# Mutating a minibinder against TsaE

The target was tRNA threonylcarbamoyladenosine biosynthesis protein TsaE, from Alphaproteobacteria.

Target sequence: MTLSININLKSEKDTLKFGSNLAKIAKCGDIFALSGDLGTGKTVVARGFIKQVIGNDTNVASPTFNLVNTYESNKGTIWHFDLYRLKNSREIEELGLDEAISEGICIIEWPEKATNEIPKNRLCIFLKESEQTGVRSVQITSHGSWKDRIVKFNKKYGA

Starting binder: DEDNVKFRIDVENDKVTTIVYAFWDSDIVEVWLEDKKGNQKLIAKMPLENAYDYAFKVMEIYQ

The two are predicted to dock like this:
């Protein structure tokens, strides 16, 4: 049985808020896998997430060329991966994925570049741009322990 | 109307999908049943807080 939630985000502000709300429930060991084409808002979700934990003054850009940025927090270290330029899927382990999972929180853009290396117990977030008005649709698909967690998330922040 | 949908929840198994539609202008959600051919029918209306348990209960009937 598969649970998915589909949300319409009407603006960049809504996309930032979605990321911020995910951060409020995040805990050490969590993996947030952000999929979608270029320009669909993956980095905006990550920015909202990181700013919620670290503070609004934090500059957050996608680590497209260096593949990973880290941010120290009271929730542990936040590891922001962008795998777009990953040459080999196994390189994600050299970037510190195991350490990130054991001691922190992972936000991964382009997770399909390392599908077999990323643990299955993750929150899958798919962003798609609408053809009209810059609206983004977000599909959240749960695996493992996330089924109950996304129900609670949506009850608190979706209503 | 898609513009009025705030979010939707899909609970799917190998036989059916239960779909919950939440709207911007109402606290009442619609619960629909969809078969594998894509035929949809409205089966209930209720507050969102009741819809999660209801959808899971519907899925038990079709297991």

All structures were computer-generated, and all effects on binding were predicted from them rather than measured.

## 1. E2T and W24Y

With E2T and W24Y present, the binder's predicted hold on the target stayed about the same. Loop position 2 made no lasting contact with either side chain. Binder W24 had rested against target K10, which the smaller tyrosine only grazed, suggesting that this contact contributed little. The starting design remained the baseline.

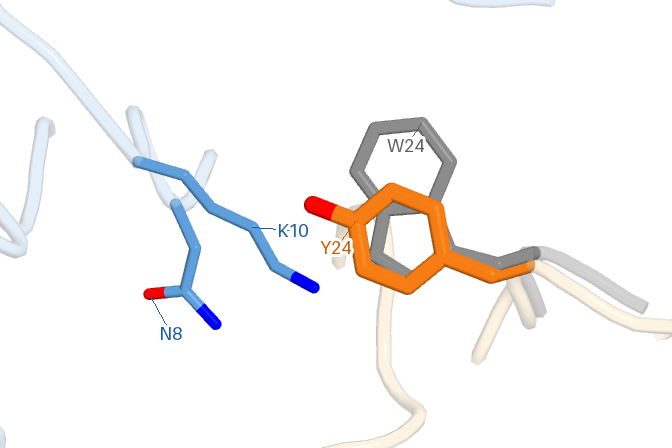
W24Y near target N8 and K10, with the old side chain in gray, the new one in orange and target residues in blue. Here and below, any dashes link polar atoms that lie close in one sampled model; only those that persist from model to model count as bonds in the text.

## 2. E12I and Q63H

In the E12I and Q63H mutant, predicted recognition of the target was intact but no better, so the baseline stood. Position 12, on the binder's first strand, kept its backbone hydrogen bond to target T2, a bond that does not involve the side chain. At the binder's end, histidine gave up only a glancing contact with target M1.

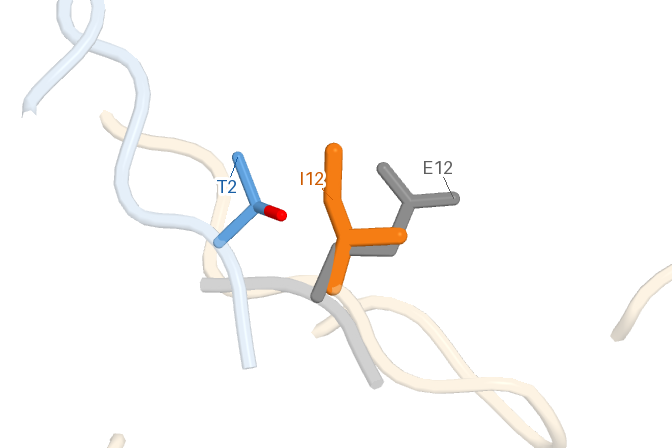
E12I beside target T2.

## 3. A55V and Y62F

The mutant carrying A55V and Y62F was predicted to outperform the baseline by a wide margin. Both positions lay on the binder's first helix, and neither had touched the target steadily. The larger V55 now reached target V151, while F62, lacking tyrosine's hydroxyl, settled against target M1.

Neighbouring contacts shifted too. Binder Y52 left target V151 and engaged N154 more fully, binder F56 reached target K152, and binder F7 lost target N154 and G158. Better hydrophobic packing plausibly explained the gain, although neither mutation was tested alone. Both entered the baseline.

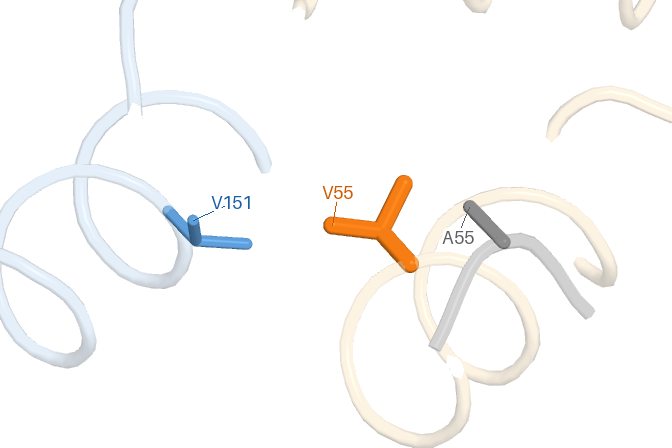
A55V beside target V151, with the old binder laid onto the new pose.

## 4. E12P and Q63H

Once E12P and Q63H were introduced, the modelled hold loosened sharply, and both were dropped. Proline touched target T2 but lost the backbone hydrogen bond to it. H63 made no stable contact, and losses elsewhere included binder F62 against target M1. Since Q63H had been tolerated in mutant 2, proline was the likelier cause: it has no amide hydrogen to donate and fits poorly into paired strands.

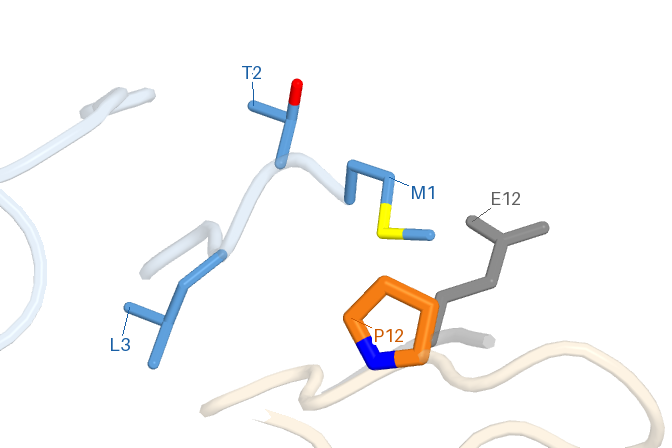
E12P with target M1, T2 and L3.

## 5. V11M and Q63Y

In the V11M and Q63Y mutant, predicted recognition was far poorer, leaving the baseline unchanged. The longer M11 reached target L3 as well as M1, and binder Y63 also leaned on M1. However, binder V5 and K6 lost their backbone hydrogen bonds to target N8, and binder M59 left target V151. Extra bulk at one end of the strand may have disturbed pairing at the other.

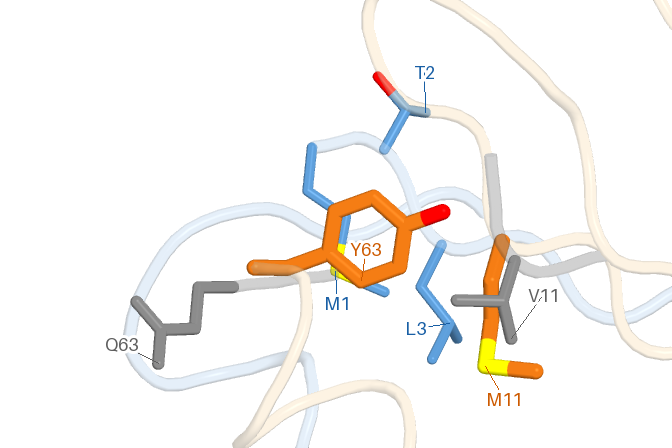
V11M and Q63Y around target M1, T2 and L3.

## 6. D10E and Y54F

With D10E and Y54F, the binder outperformed the baseline in predicted binding. E10 kept aspartate's backbone hydrogen bond to target S4, and helix position 54 had no persistent target contact before or after. Elsewhere, binder F7 regained target N154, while binder D3 lost a hydrogen bond to target Q132. These contacts did not clearly explain the improvement or assign it to either mutation. Both were carried forward.

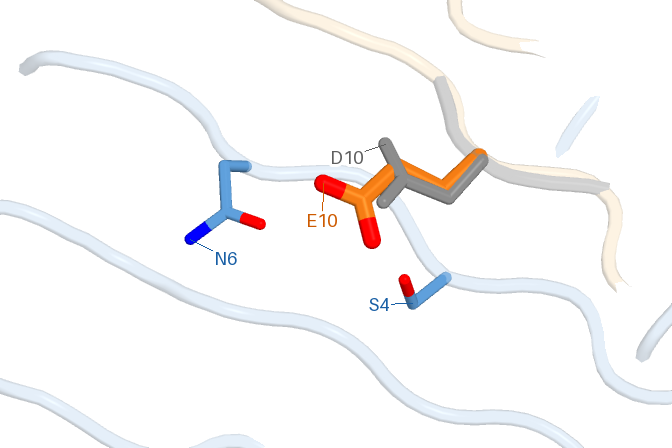
D10E near target S4 and N6.

## 7. R8K and E10A

With R8K and E10A in place, the binder's hold was predicted to loosen, and neither was kept. Both strand positions retained their backbone bonds, to target N6 and S4 respectively, and K8 still lay against N6. The contacts therefore offered no clear reason for the decline.

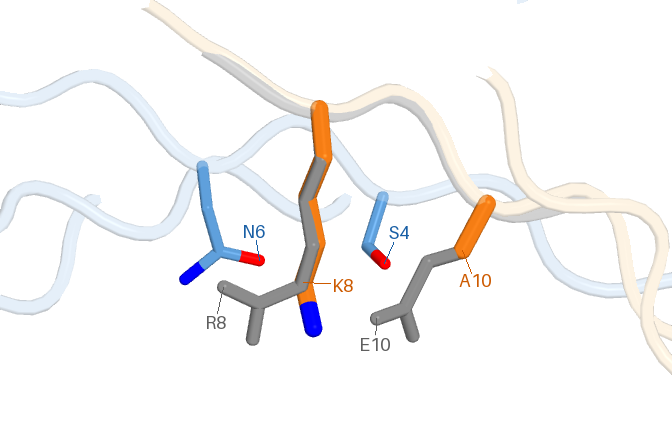
R8K and E10A opposite target S4 and N6.

## 8. D3N and E12M

In the D3N and E12M mutant, computed recognition was essentially unchanged, and the baseline stayed. Loop position 3 lost only a faint touch on target Q132. Binder M12 preserved the backbone bond to target T2 and added packing there, with no evident benefit. As in mutant 2, the backbone seemed to matter most at this position.

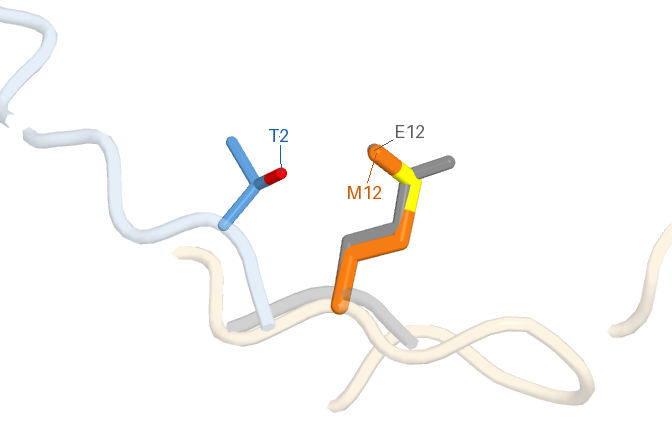
E12M next to target T2.

## 9. K6N and E12N

The K6N and E12N mutant was predicted to fall far short of the baseline and was set aside. Binder K6 had hydrogen-bonded to the backbones of target N8 and A159, whereas asparagine only brushed that region. Its neighbours suffered too: V5 lost its bond to target N8, and F7 left target I7. Binder N12 kept its bond to target T2, which pointed to position 6 as the more probable source of trouble.

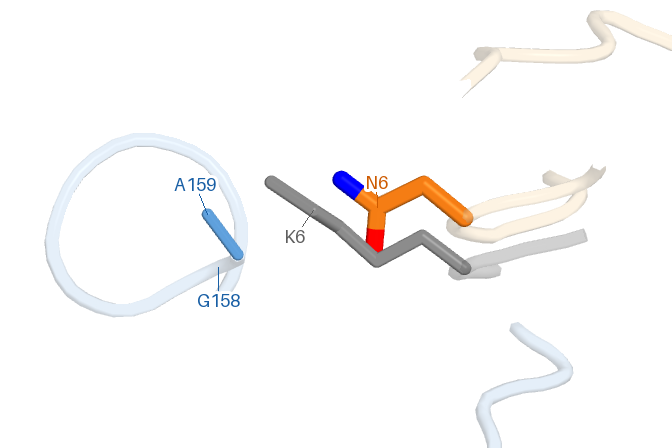
K6N near target G158 and A159.

## 10. E10D and F56D

Given E10D and F56D, the predicted hold loosened, so the baseline was retained. D10 still bonded to the backbone of target S4. On the binder helix, F56 had covered target D148, V151 and K152, but aspartate scarcely reached V151, and binder M59 lost target K147 and D148. A short, charged group probably replaced the ring poorly, though reversing D10E may also have contributed.

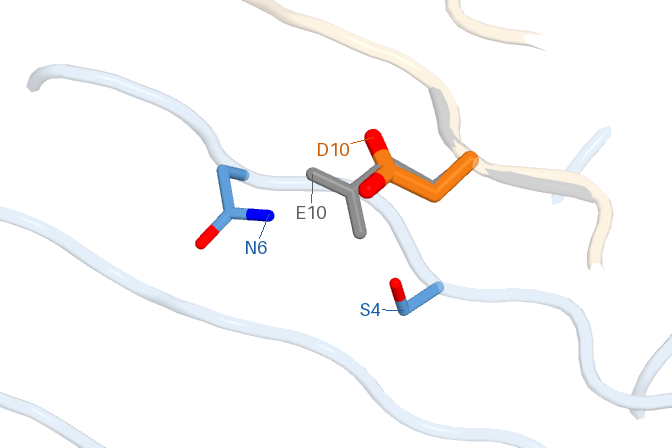
E10D opposite target S4 and N6.

## 11. R8H and V55W

In the R8H and V55W mutant, predicted recognition was much poorer, and both mutations were discarded. Binder R8 had paired with target N6, and binder V55 had fitted against target V151. The mutant could not be placed reliably, so its contacts were unknown. Tryptophan may have been too large for the space valine occupied, but an effect of histidine could not be excluded.

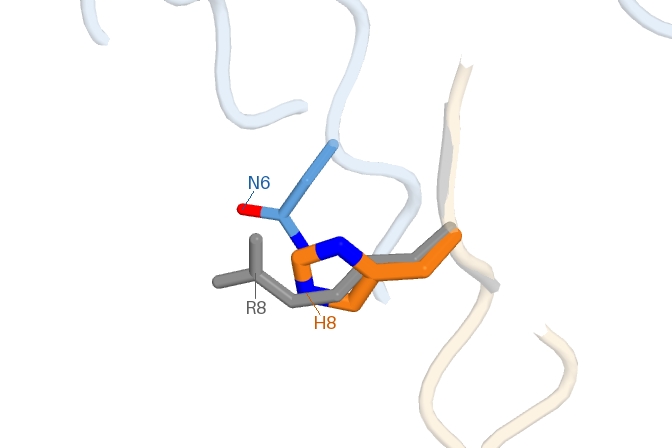
R8H with target N6.

## 12. F7M and F62V

With F7M and F62V, the binder greatly underperformed the baseline in the predictions and did not replace it. Binder M7 kept target I7 but exchanged N154 for I5, so it no longer bridged the target's strand and helix. Binder Y52 also lost a hydrogen bond to N154. V62 still met target M1, though with a smaller side chain. Losing either aromatic ring could have mattered.

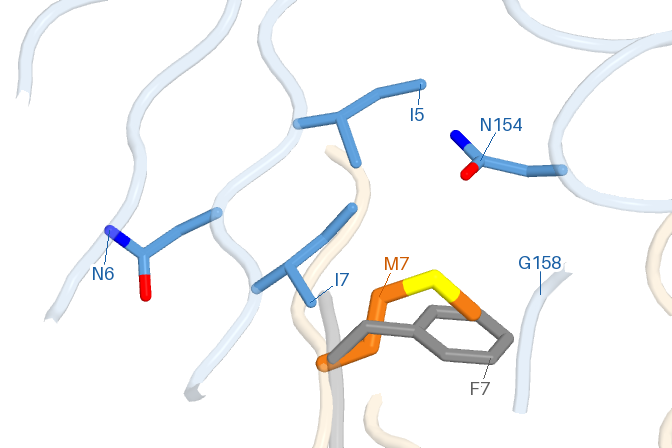
F7M among target I5, I7, N154 and G158.

## 13. Y52D and F62M

When Y52D and F62M were present, the modelled hold weakened greatly, and the baseline stood. Binder Y52 had hydrogen-bonded to target N154 and lain against both N154 and K155. Aspartate kept only K155, forming a salt bridge with it. Binder M62 hardly reached target M1, and the backbone bonds to target N8 disappeared. The new charge pair apparently could not offset these combined losses.

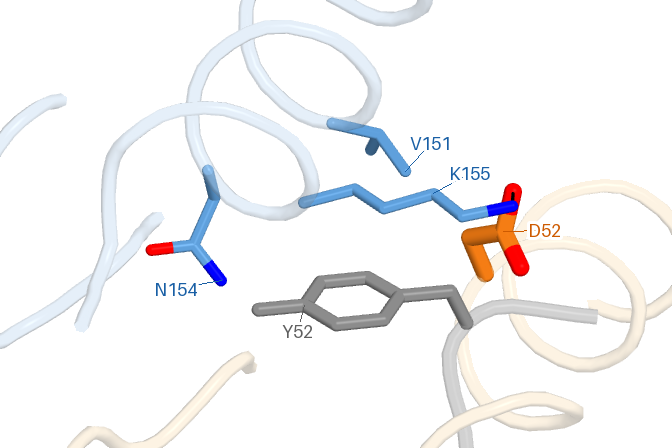
Y52D facing target V151, N154 and K155.

## 14. F7I and M59R

In the F7I and M59R mutant, computed recognition was far poorer, and neither mutation was adopted. No dependable arrangement of the complex emerged, leaving only the old contacts as clues. Binder F7 had joined target I7 and N154, while binder M59 had nestled among target M1, L3, K147, D148 and V151. Arginine's charge may have suited that partly hydrophobic site badly, and isoleucine may have lacked phenylalanine's reach.

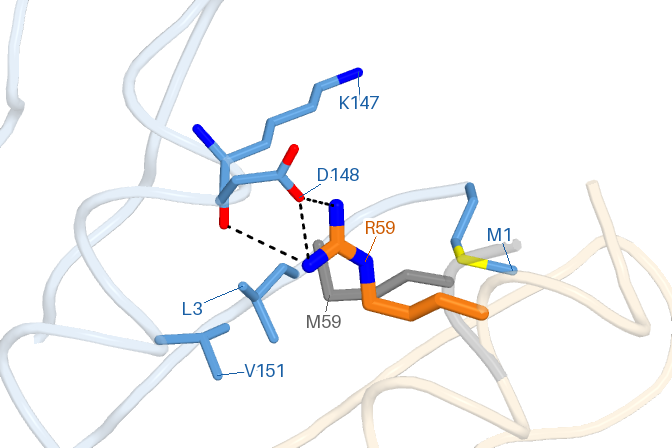
M59R with target M1, L3, K147, D148 and V151.

## 15. F7M and F56K

The mutant with F7M and F56K was predicted to underperform the baseline and was not kept. Binder M7 again traded target N154 for I5, and binder Y52 again lost a hydrogen bond to N154, suggesting that F7M caused this recurring change. Binder K56 retained only target V151 from the ring's broader footprint, while binder V55 lost V151. A new salt bridge between binder D53 and target K155 did not appear to compensate.

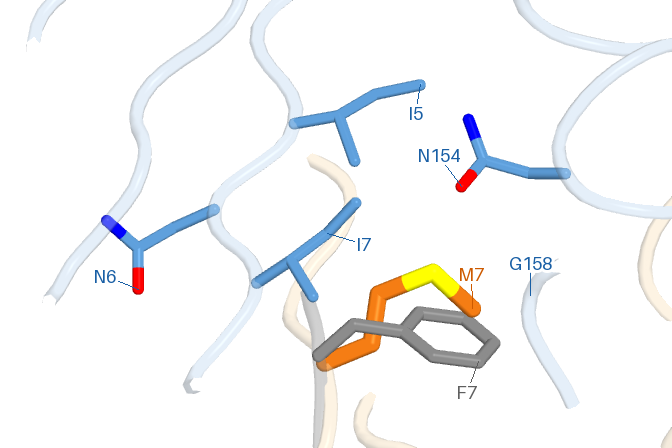
F7M near target I5, I7, N154 and G158.

## 16. V11R and Y52W

With V11R and Y52W in place, the expected hold loosened drastically, so the baseline remained. The mutant's position on the target was too uncertain to interpret. Arginine put a charge where binder V11 had met the nonpolar target M1, and tryptophan replaced the tyrosine that had bonded to target N154 with a larger ring lacking a hydroxyl. Either could have been disruptive.

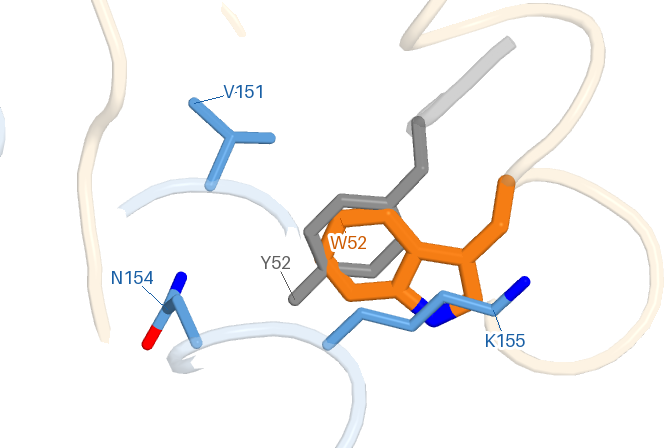
Y52W with target V151, N154 and K155.

## 17. K6A and M59D

In the K6A and M59D mutant, predicted recognition was much poorer, and the pair was rejected. Binder A6 kept the backbone bond to target N8 but lost the bond to A159. Binder D59 still touched target M1 and formed a salt bridge with K147, yet it sat near the like-charged D148 and gave up L3 and V151. Binder V55 also left target V151. Lost packing and charge repulsion were plausible causes, although K6A may have added to the cost.

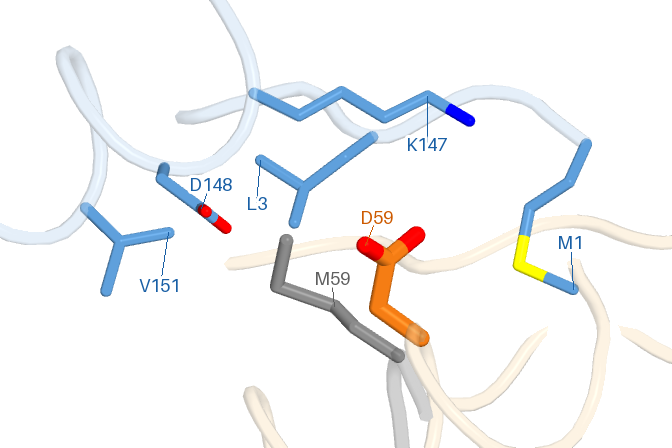
M59D among target M1, L3, K147, D148 and V151.

## The final design and what the target favors

The best design was mutant 6, which carried D10E, Y54F, A55V and Y62F. It was predicted to bind far better than the starting design, and its interface was modelled with confidence.

Final binder: DEDNVKFRIEVENDKVTTIVYAFWDSDIVEVWLEDKKGNQKLIAKMPLENAYDFVFKVMEIFQ

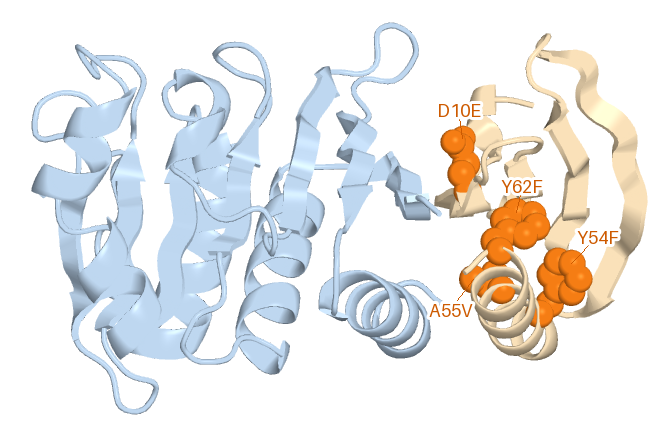
The whole final complex, with the target in pale blue, the binder in pale orange and side chains that differ from the start as orange spheres.

The predictions favored a binder whose first strand paired with the target's, with backbone bonds from binder positions 6, 8, 10 and 12 to target N8, N6, S4 and T2. Between these, aromatic F7 and aliphatic I9 and V11 supplied packing. Lysine appeared useful at binder position 6, and glutamate possibly at 10, while position 12 accepted glutamate, isoleucine or methionine.

On the binder helix, they favored an uncharged, largely hydrophobic face: tyrosine at 52 to bond with target N154, compact valine at 55 against target V151, phenylalanine at 56 across the target helix, flexible methionine at 59 between that helix and the target's first residues, and phenylalanine at 62 against target M1. Because mutations came in pairs, these individual preferences were inferences.

The predictions argued against proline in the pairing strand, extra bulk at binder positions 11 and 55, removal of the rings at 7 and 62, and charges at 52, 56 or 59. New salt bridges did not rescue mutants that had given up packing and hydrogen bonds.